# Mutating a minibinder against an Aliiglaciecola DUF2845 protein

Target, a DUF2845 domain-containing protein from Aliiglaciecola (possibly one domain of it): MVFNFKRKCILGLCLIFSAGSAYADSMRCGSKLIKTGDSTIDVLLKCGDPNYKEDLSKHQKKHTRVNVERHLYKREKGQLQKILVFHDGVLVEIQNGPRN

Starting binder, 70 residues: DEYEELAKKFNKKDKKVIRKYLKRKIKKNGAEGVSKKKFKRLYKLAAKHLAYQAIKYGEYNVKKIAKKIQ

In silico complex, binder last:
Amino acid sequence: MVFNFKRKCILGLCLIFSAGSAYADSMRCGSKLIKTGDSTIDVLLKCGDPNYKEDLSKHQKKHTRVNVERHLYKREKGQLQKILVFHDGVLVEIQNGPRN
Amino acid sequence: DEYEELAKKFNKKDKKVIRKYLKRKIKKNGAEGVSKKKFKRLYKLAAKHLAYQAIKYGEYNVKKIAKKIQ
């Protein structure tokens, strides 16, 4: 097994994932960090109220049992805005938006 | 909405469990000192969240669902 071949493949995969990531894995609020799996309550307690909320459940079919909310955090000037997607009060996705 | 209607049906015993759940969340997130007004707002969200989880897991005993999702 060639050492250089293995190392090149590992480094290439890491760089590809890092370079291709349009999604954020977390959002920092002071010393506190939120990640997917946090509840809406956890996010509110750590980061305060979002600048905007959107209830996407109105756009779903009658038989859907998933409540979908999207929250926008504008952040500080010069930071990327954060879009938080909640399913049934659980954070499932953090997206980067435009720079504030 | 379905979850808010279920949350309205919680009895006095269930509401006590929800308040304990919320107090635990406040402590876990280092947010002690929450105002009475903010606590009331967060309670409504906690009740709705537990209703979401009750429907998702088919478990309508509030104490059991609160233990399950801690």

The site spans the target's helical stretch T40 to K46 and nearby loops and strands, including D49, N67, D88 and G89. Below, residues belong to the binder unless marked as the target's.

All structures and binding outcomes here come from computation, not measurement. Each mutant is built on the reference, the best design so far, and replaces it only if predicted to bind better.

## L22->Y + K38->Q

Where does L22->Y + K38->Q stand relative to the reference in binding the target?

Prediction: About level. L22 (helix 2) and K38 (helix 3) only graze target I41 and L44, respectively. Neither replacement holds a contact, so little seems to be at stake.

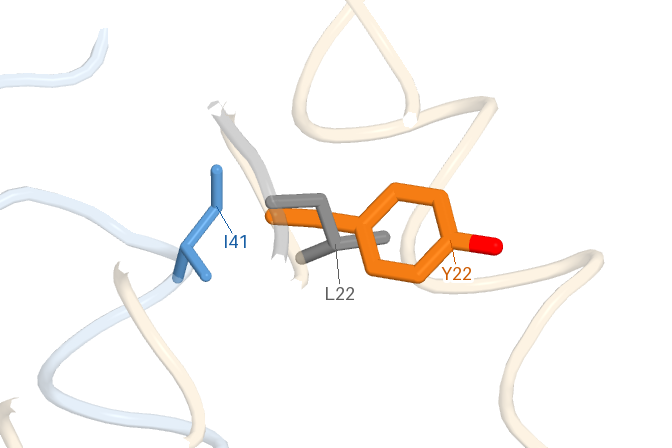
L22->Y near target I41, with the old side chain gray, the new one orange and target residues blue. The close-ups each come from a single predicted structure, whose polar contacts are dashed; the description keeps to bonds found in a majority of the models.

## L45->S + A46->I + K48->G

Would L45->S + A46->I + K48->G bind less well than the reference?

Prediction: Yes, far less well. The original helix 3 residues lightly touch target I41, L44 and E69, and the mutant finds no reliable placement. Serine removes hydrophobic surface, isoleucine adds bulk and glycine can loosen a helix; any could contribute.

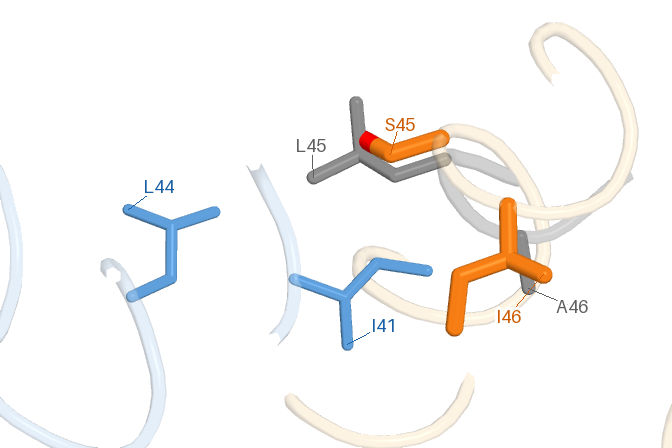
L45->S + A46->I near target I41 and L44, overlaid on the earlier pose.

## Y21->H + I26->K + L42->Q

True or false: Y21->H + I26->K + L42->Q would impair recognition of the target.

Prediction: True, severely. Y21 brushes target I41, while I26 and L42 rest against target L45 and L44. The mutant cannot be placed confidently, plausibly because polar side chains now face a hydrophobic patch.

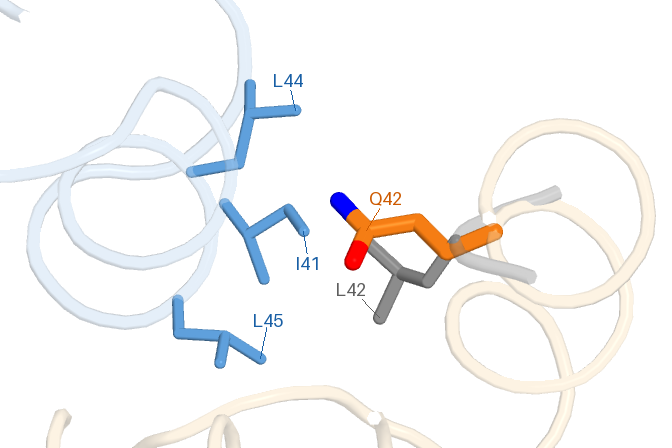
L42->Q near target I41, L44 and L45, overlaid on the earlier pose.

## H49->F + Y52->G

Does H49->F + Y52->G bind more tightly or more loosely than the reference?

Prediction: Neither; about as well. In helix 3, H49 touches target G89, whereas phenylalanine also reaches target S39, I41 and V90. Glycine gives up Y52's packing and its hydrogen bond to target N67. Gain and loss may cancel.

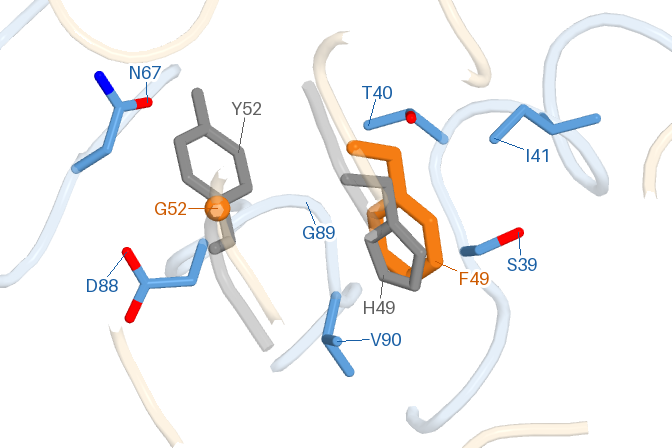
H49->F + Y52->G among target S39, I41, N67, G89 and V90.

## Y3->E + G30->Y + A46->F

How does Y3->E + G30->Y + A46->F compare with the reference?

Prediction: Far behind. Y3, in helix 1, contacts target R65 and N67; loop residue G30 and A46 skim target K32 and I41. No dependable pose remains. Two large rings replacing tiny residues may crowd the interface.

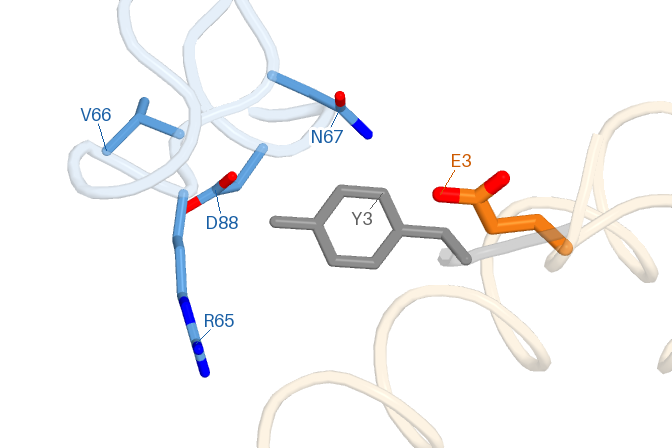
Y3->E near target R65, N67 and D88.

## L45->V + H49->F

Would L45->V + H49->F bind less well than the reference?

Prediction: No, better, and it becomes the reference. Valine settles against target L44, which leucine only grazed, and F49 extends to target S39 and I41. Y21 and A46 also meet target I41. Closer hydrophobic packing probably helps, though the two mutations share the credit.

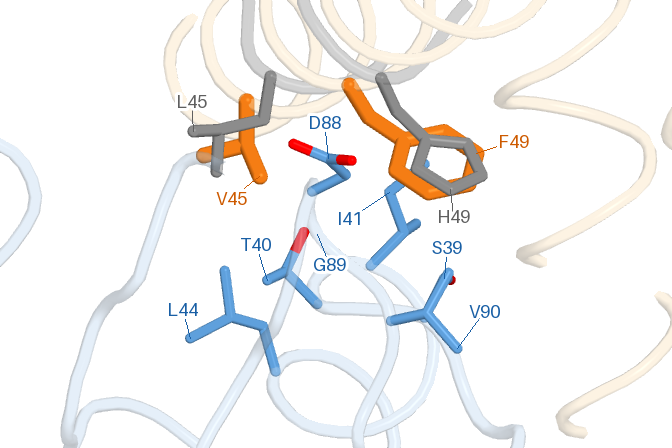
L45->V + H49->F beside target S39, I41, L44 and G89.

## Y3->L + R41->Q + F49->G

True or false: Y3->L + R41->Q + F49->G would impair recognition.

Prediction: True. L3 still touches target N67. Q41, in helix 3, loses the salt bridge to target D49, but K38 takes it over. The likelier cost is the missing ring at 49, which covered target S39, I41 and G89.

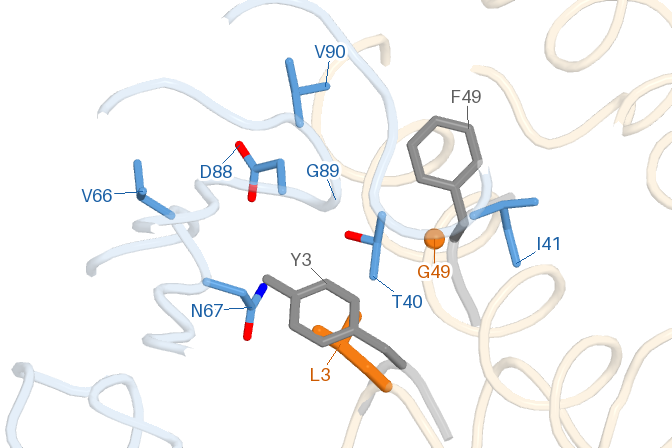
F49->G + Y3->L near target I41, N67, D88 and G89.

## K25->Y + R41->E + A46->E

Does K25->Y + R41->E + A46->E bind more tightly or more loosely?

Prediction: Much more loosely. In helix 2, K25's salt bridge to target D42 becomes a hydrogen bond, and K38 replaces R41 at target D49. The pose shifts: E46 leaves target I41 to pair with target R7, and N29 loses its hydrogen bonds. A charge may fit poorly where alanine met a hydrophobic side chain.

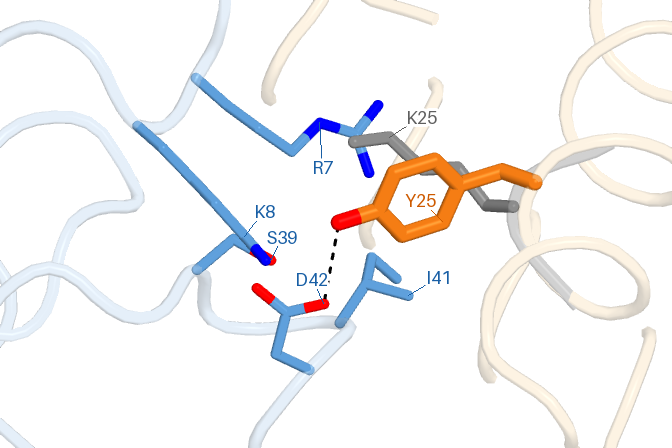
K25->Y near target R7, I41 and D42, with the old binder overlaid on the new pose.

## A46->W + Q53->S

Where does A46->W + Q53->S stand against the reference?

Prediction: Far behind. W46 still meets target I41, but Y3, Y21 and A31 lose packing, suggesting that its bulk disturbs the fit. S53, in helix 3, also drops the hydrogen bond to target D88's backbone.

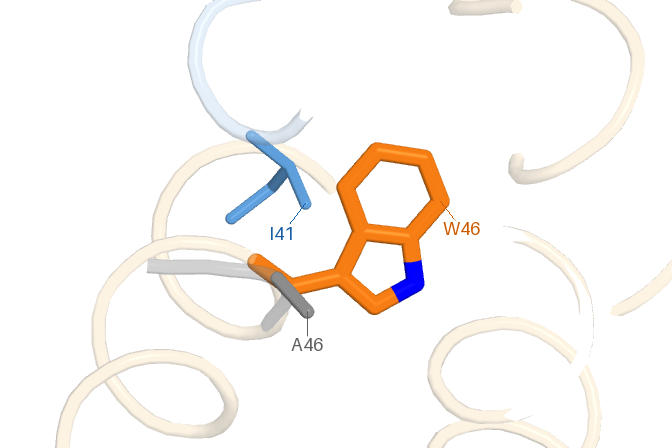
A46->W against target I41.

## K25->R + L50->F

Would K25->R + L50->F bind less well than the reference?

Prediction: No, better; this is the new reference. Arginine keeps lysine's salt bridge to target D42, while position 50 has no lasting target contact either way. L22 and V45 gain packing on target I41 as Y21 and F49 lose it. These exchanges do not clearly explain the gain.

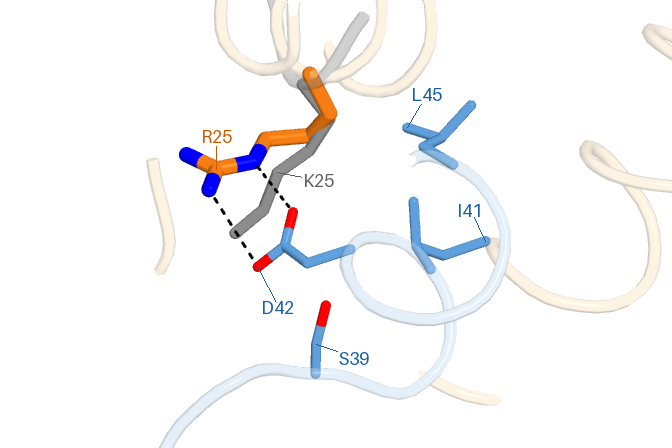
K25->R beside target I41 and D42.

## L42->W + F49->Q

True or false: L42->W + F49->Q would impair recognition.

Prediction: True, greatly. W42 adds target L45 to its contact with target L44. Q49 hydrogen-bonds to target T40 and G89 but leaves target S39 and V90, and R25 and A46 lose target I41. New hydrogen bonds may not repay the lost ring, or tryptophan may be too large.

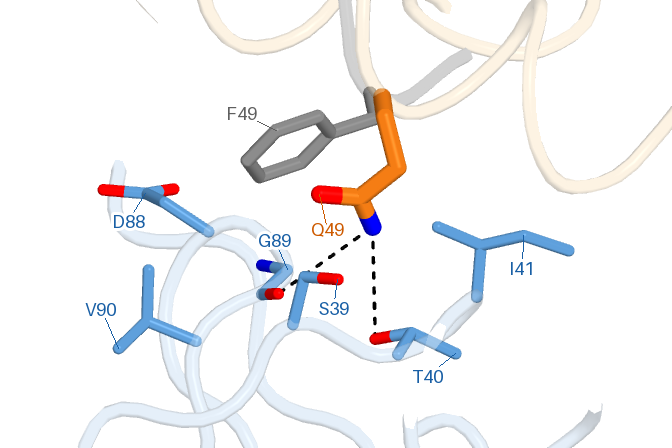
F49->Q among target S39, T40, G89 and V90.

## Y3->E + Y52->N

Does Y3->E + Y52->N bind more tightly or more loosely?

Prediction: Neither; about as well. Both tyrosines give up packing on target N67, but E3 hydrogen-bonds to it and N52 to target D88. This polar edge seems accommodating, which points to G30->Y or A46->F in the earlier Y3->E mutant.

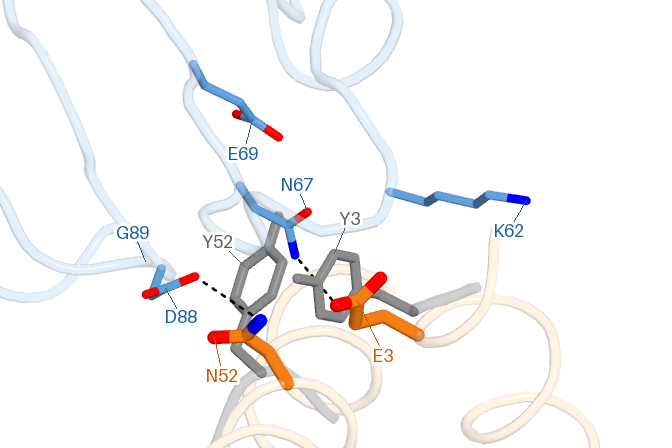
Y3->E + Y52->N near target N67 and D88.

## Y3->R + R25->A

How does Y3->R + R25->A compare with the reference?

Prediction: Behind. R3 keeps target N67, adding a hydrogen bond to target R65 and a salt bridge to target D88. A25 loses the bridge to target D42. Although K28 steps in, that loss is the likelier cause.

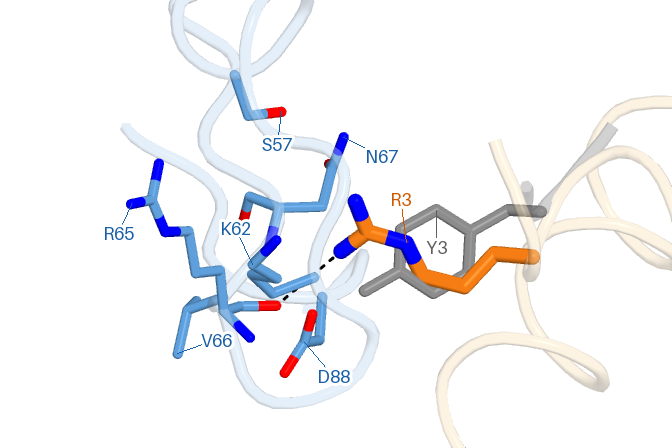
Y3->R near target R65, N67 and D88.

## E2->T + R41->K

Would E2->T + R41->K bind less well than the reference?

Prediction: No, about as well. Position 2, in helix 1, holds no contact before or after. Lysine preserves the positive charge and the salt bridge to target D49, which K38 joins.

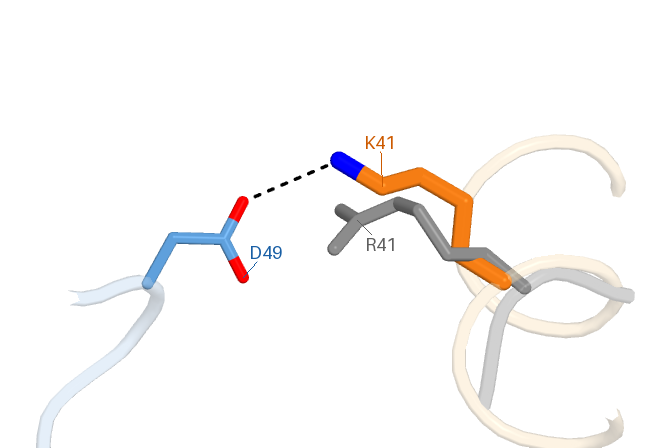
R41->K beside target D49.

## E2->P + F49->K

True or false: E2->P + F49->K would impair recognition.

Prediction: True, markedly. P2 merely brushes target R65. K49 trades packing on target S39, G89 and V90 for glancing contacts, and A46 loses target I41. A flexible, charged chain seems a poor substitute for the ring, though proline may also matter.

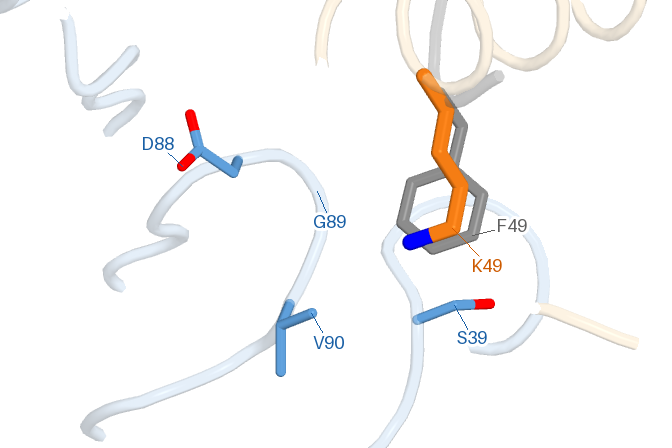
F49->K near target S39, D88, G89 and V90.

## R41->E + Y43->F + Y52->M

Does R41->E + Y43->F + Y52->M bind more tightly or more loosely?

Prediction: More tightly, so it becomes the reference. E41 loses target D49, but K38 bridges to it instead. Position 43 stays off the target. M52 packs against target N67 and D88 without tyrosine's hydrogen bond, L42 gains target L45, and Q53 regains target D88's backbone. Some packing on target T40 and I41 disappears, and no single mutation can be credited.

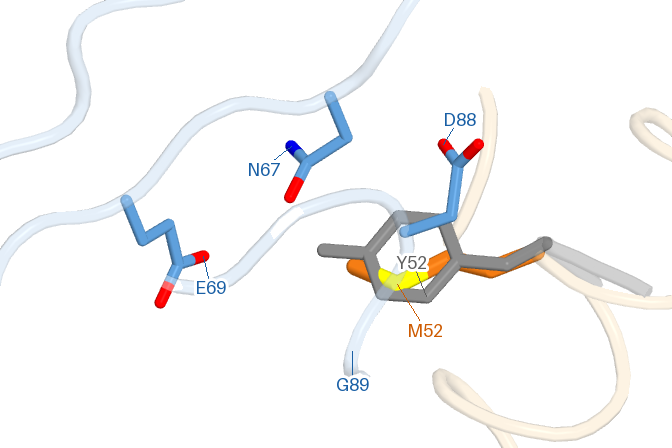
Y52->M near target N67, D88 and G89.

## F49->Y + Q53->S

Where does F49->Y + Q53->S stand against the reference?

Prediction: About level. Tyrosine keeps the ring against target S39, G89 and V90, exchanging target I41 for target D88. S53 loses its backbone hydrogen bond at little apparent cost, implicating tryptophan in the earlier A46->W + Q53->S result.

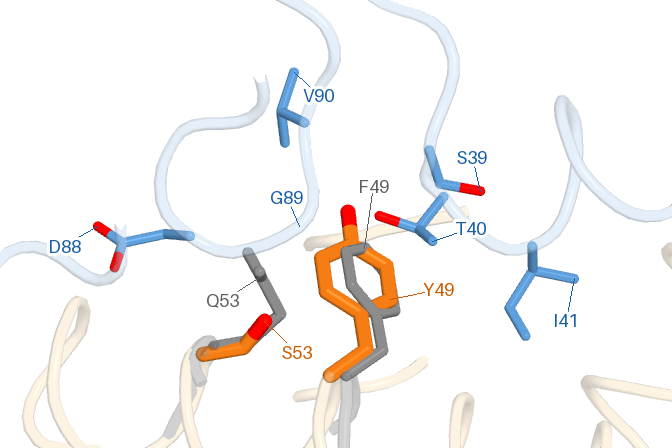
F49->Y + Q53->S near target S39, I41, D88, G89 and V90.

## R25->Q + N29->K + A31->T

Would R25->Q + N29->K + A31->T bind less well than the reference?

Prediction: Yes, less well. Q25 loses the salt bridge to target D42. K29, in helix 2, supplies one but forfeits asparagine's packing on target L45 and K46. In the loop, T31 only skims target L45, where alanine sat snugly. Relocating the charge apparently does not compensate.

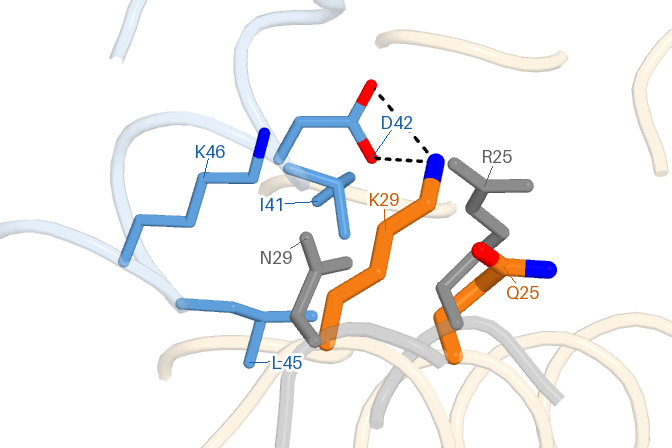
R25->Q + N29->K near target D42, L45 and K46.

## R25->N + A31->V

True or false: R25->N + A31->V would impair recognition.

Prediction: True. V31 keeps alanine's contact with target L45, but short, neutral N25 hardly reaches target D42, and N29 loses its hydrogen bond there too. The missing charge is again the likely cause.

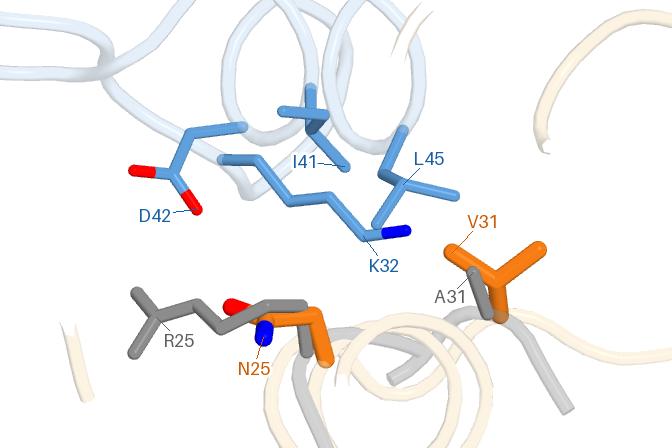
R25->N + A31->V near target D42 and L45.

## What this target wants from a binder

The best design carries K25->R + R41->E + Y43->F + L45->V + H49->F + L50->F + Y52->M. It is predicted to bind far better than the start, with a confidently modelled interface.

Final sequence: DEYEELAKKFNKKDKKVIRKYLKRRIKKNGAEGVSKKKFKELFKVAAKFFAMQAIKYGEYNVKKIAKKIQ

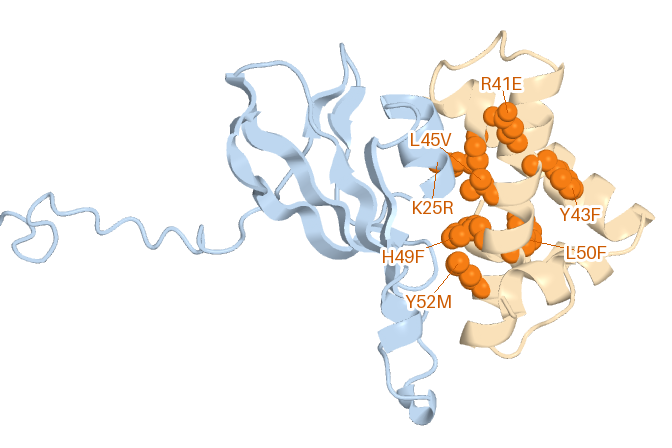
The final complex, target pale blue and binder pale orange, with side chains that differ from the start as orange spheres.

The predictions favor a hydrophobic center: I26, A31, L42, V45 and A46 against target I41, L44 and L45, with phenylalanine or tyrosine at 49 beside target S39, G89 and V90. Around it, they favor arginine or lysine at 25 for target D42, and the best design keeps N29 bonded to target K32 and D42. Target D49 can take its positive partner from 38 or 41. Positions 3, 52 and 53 appear more tolerant.

Since the mutations come in groups, the cautions are inferences: avoid enlarging A46, removing the charge at 25, replacing the ring at 49 with glycine or a flexible polar chain, and making 26 and 42 polar.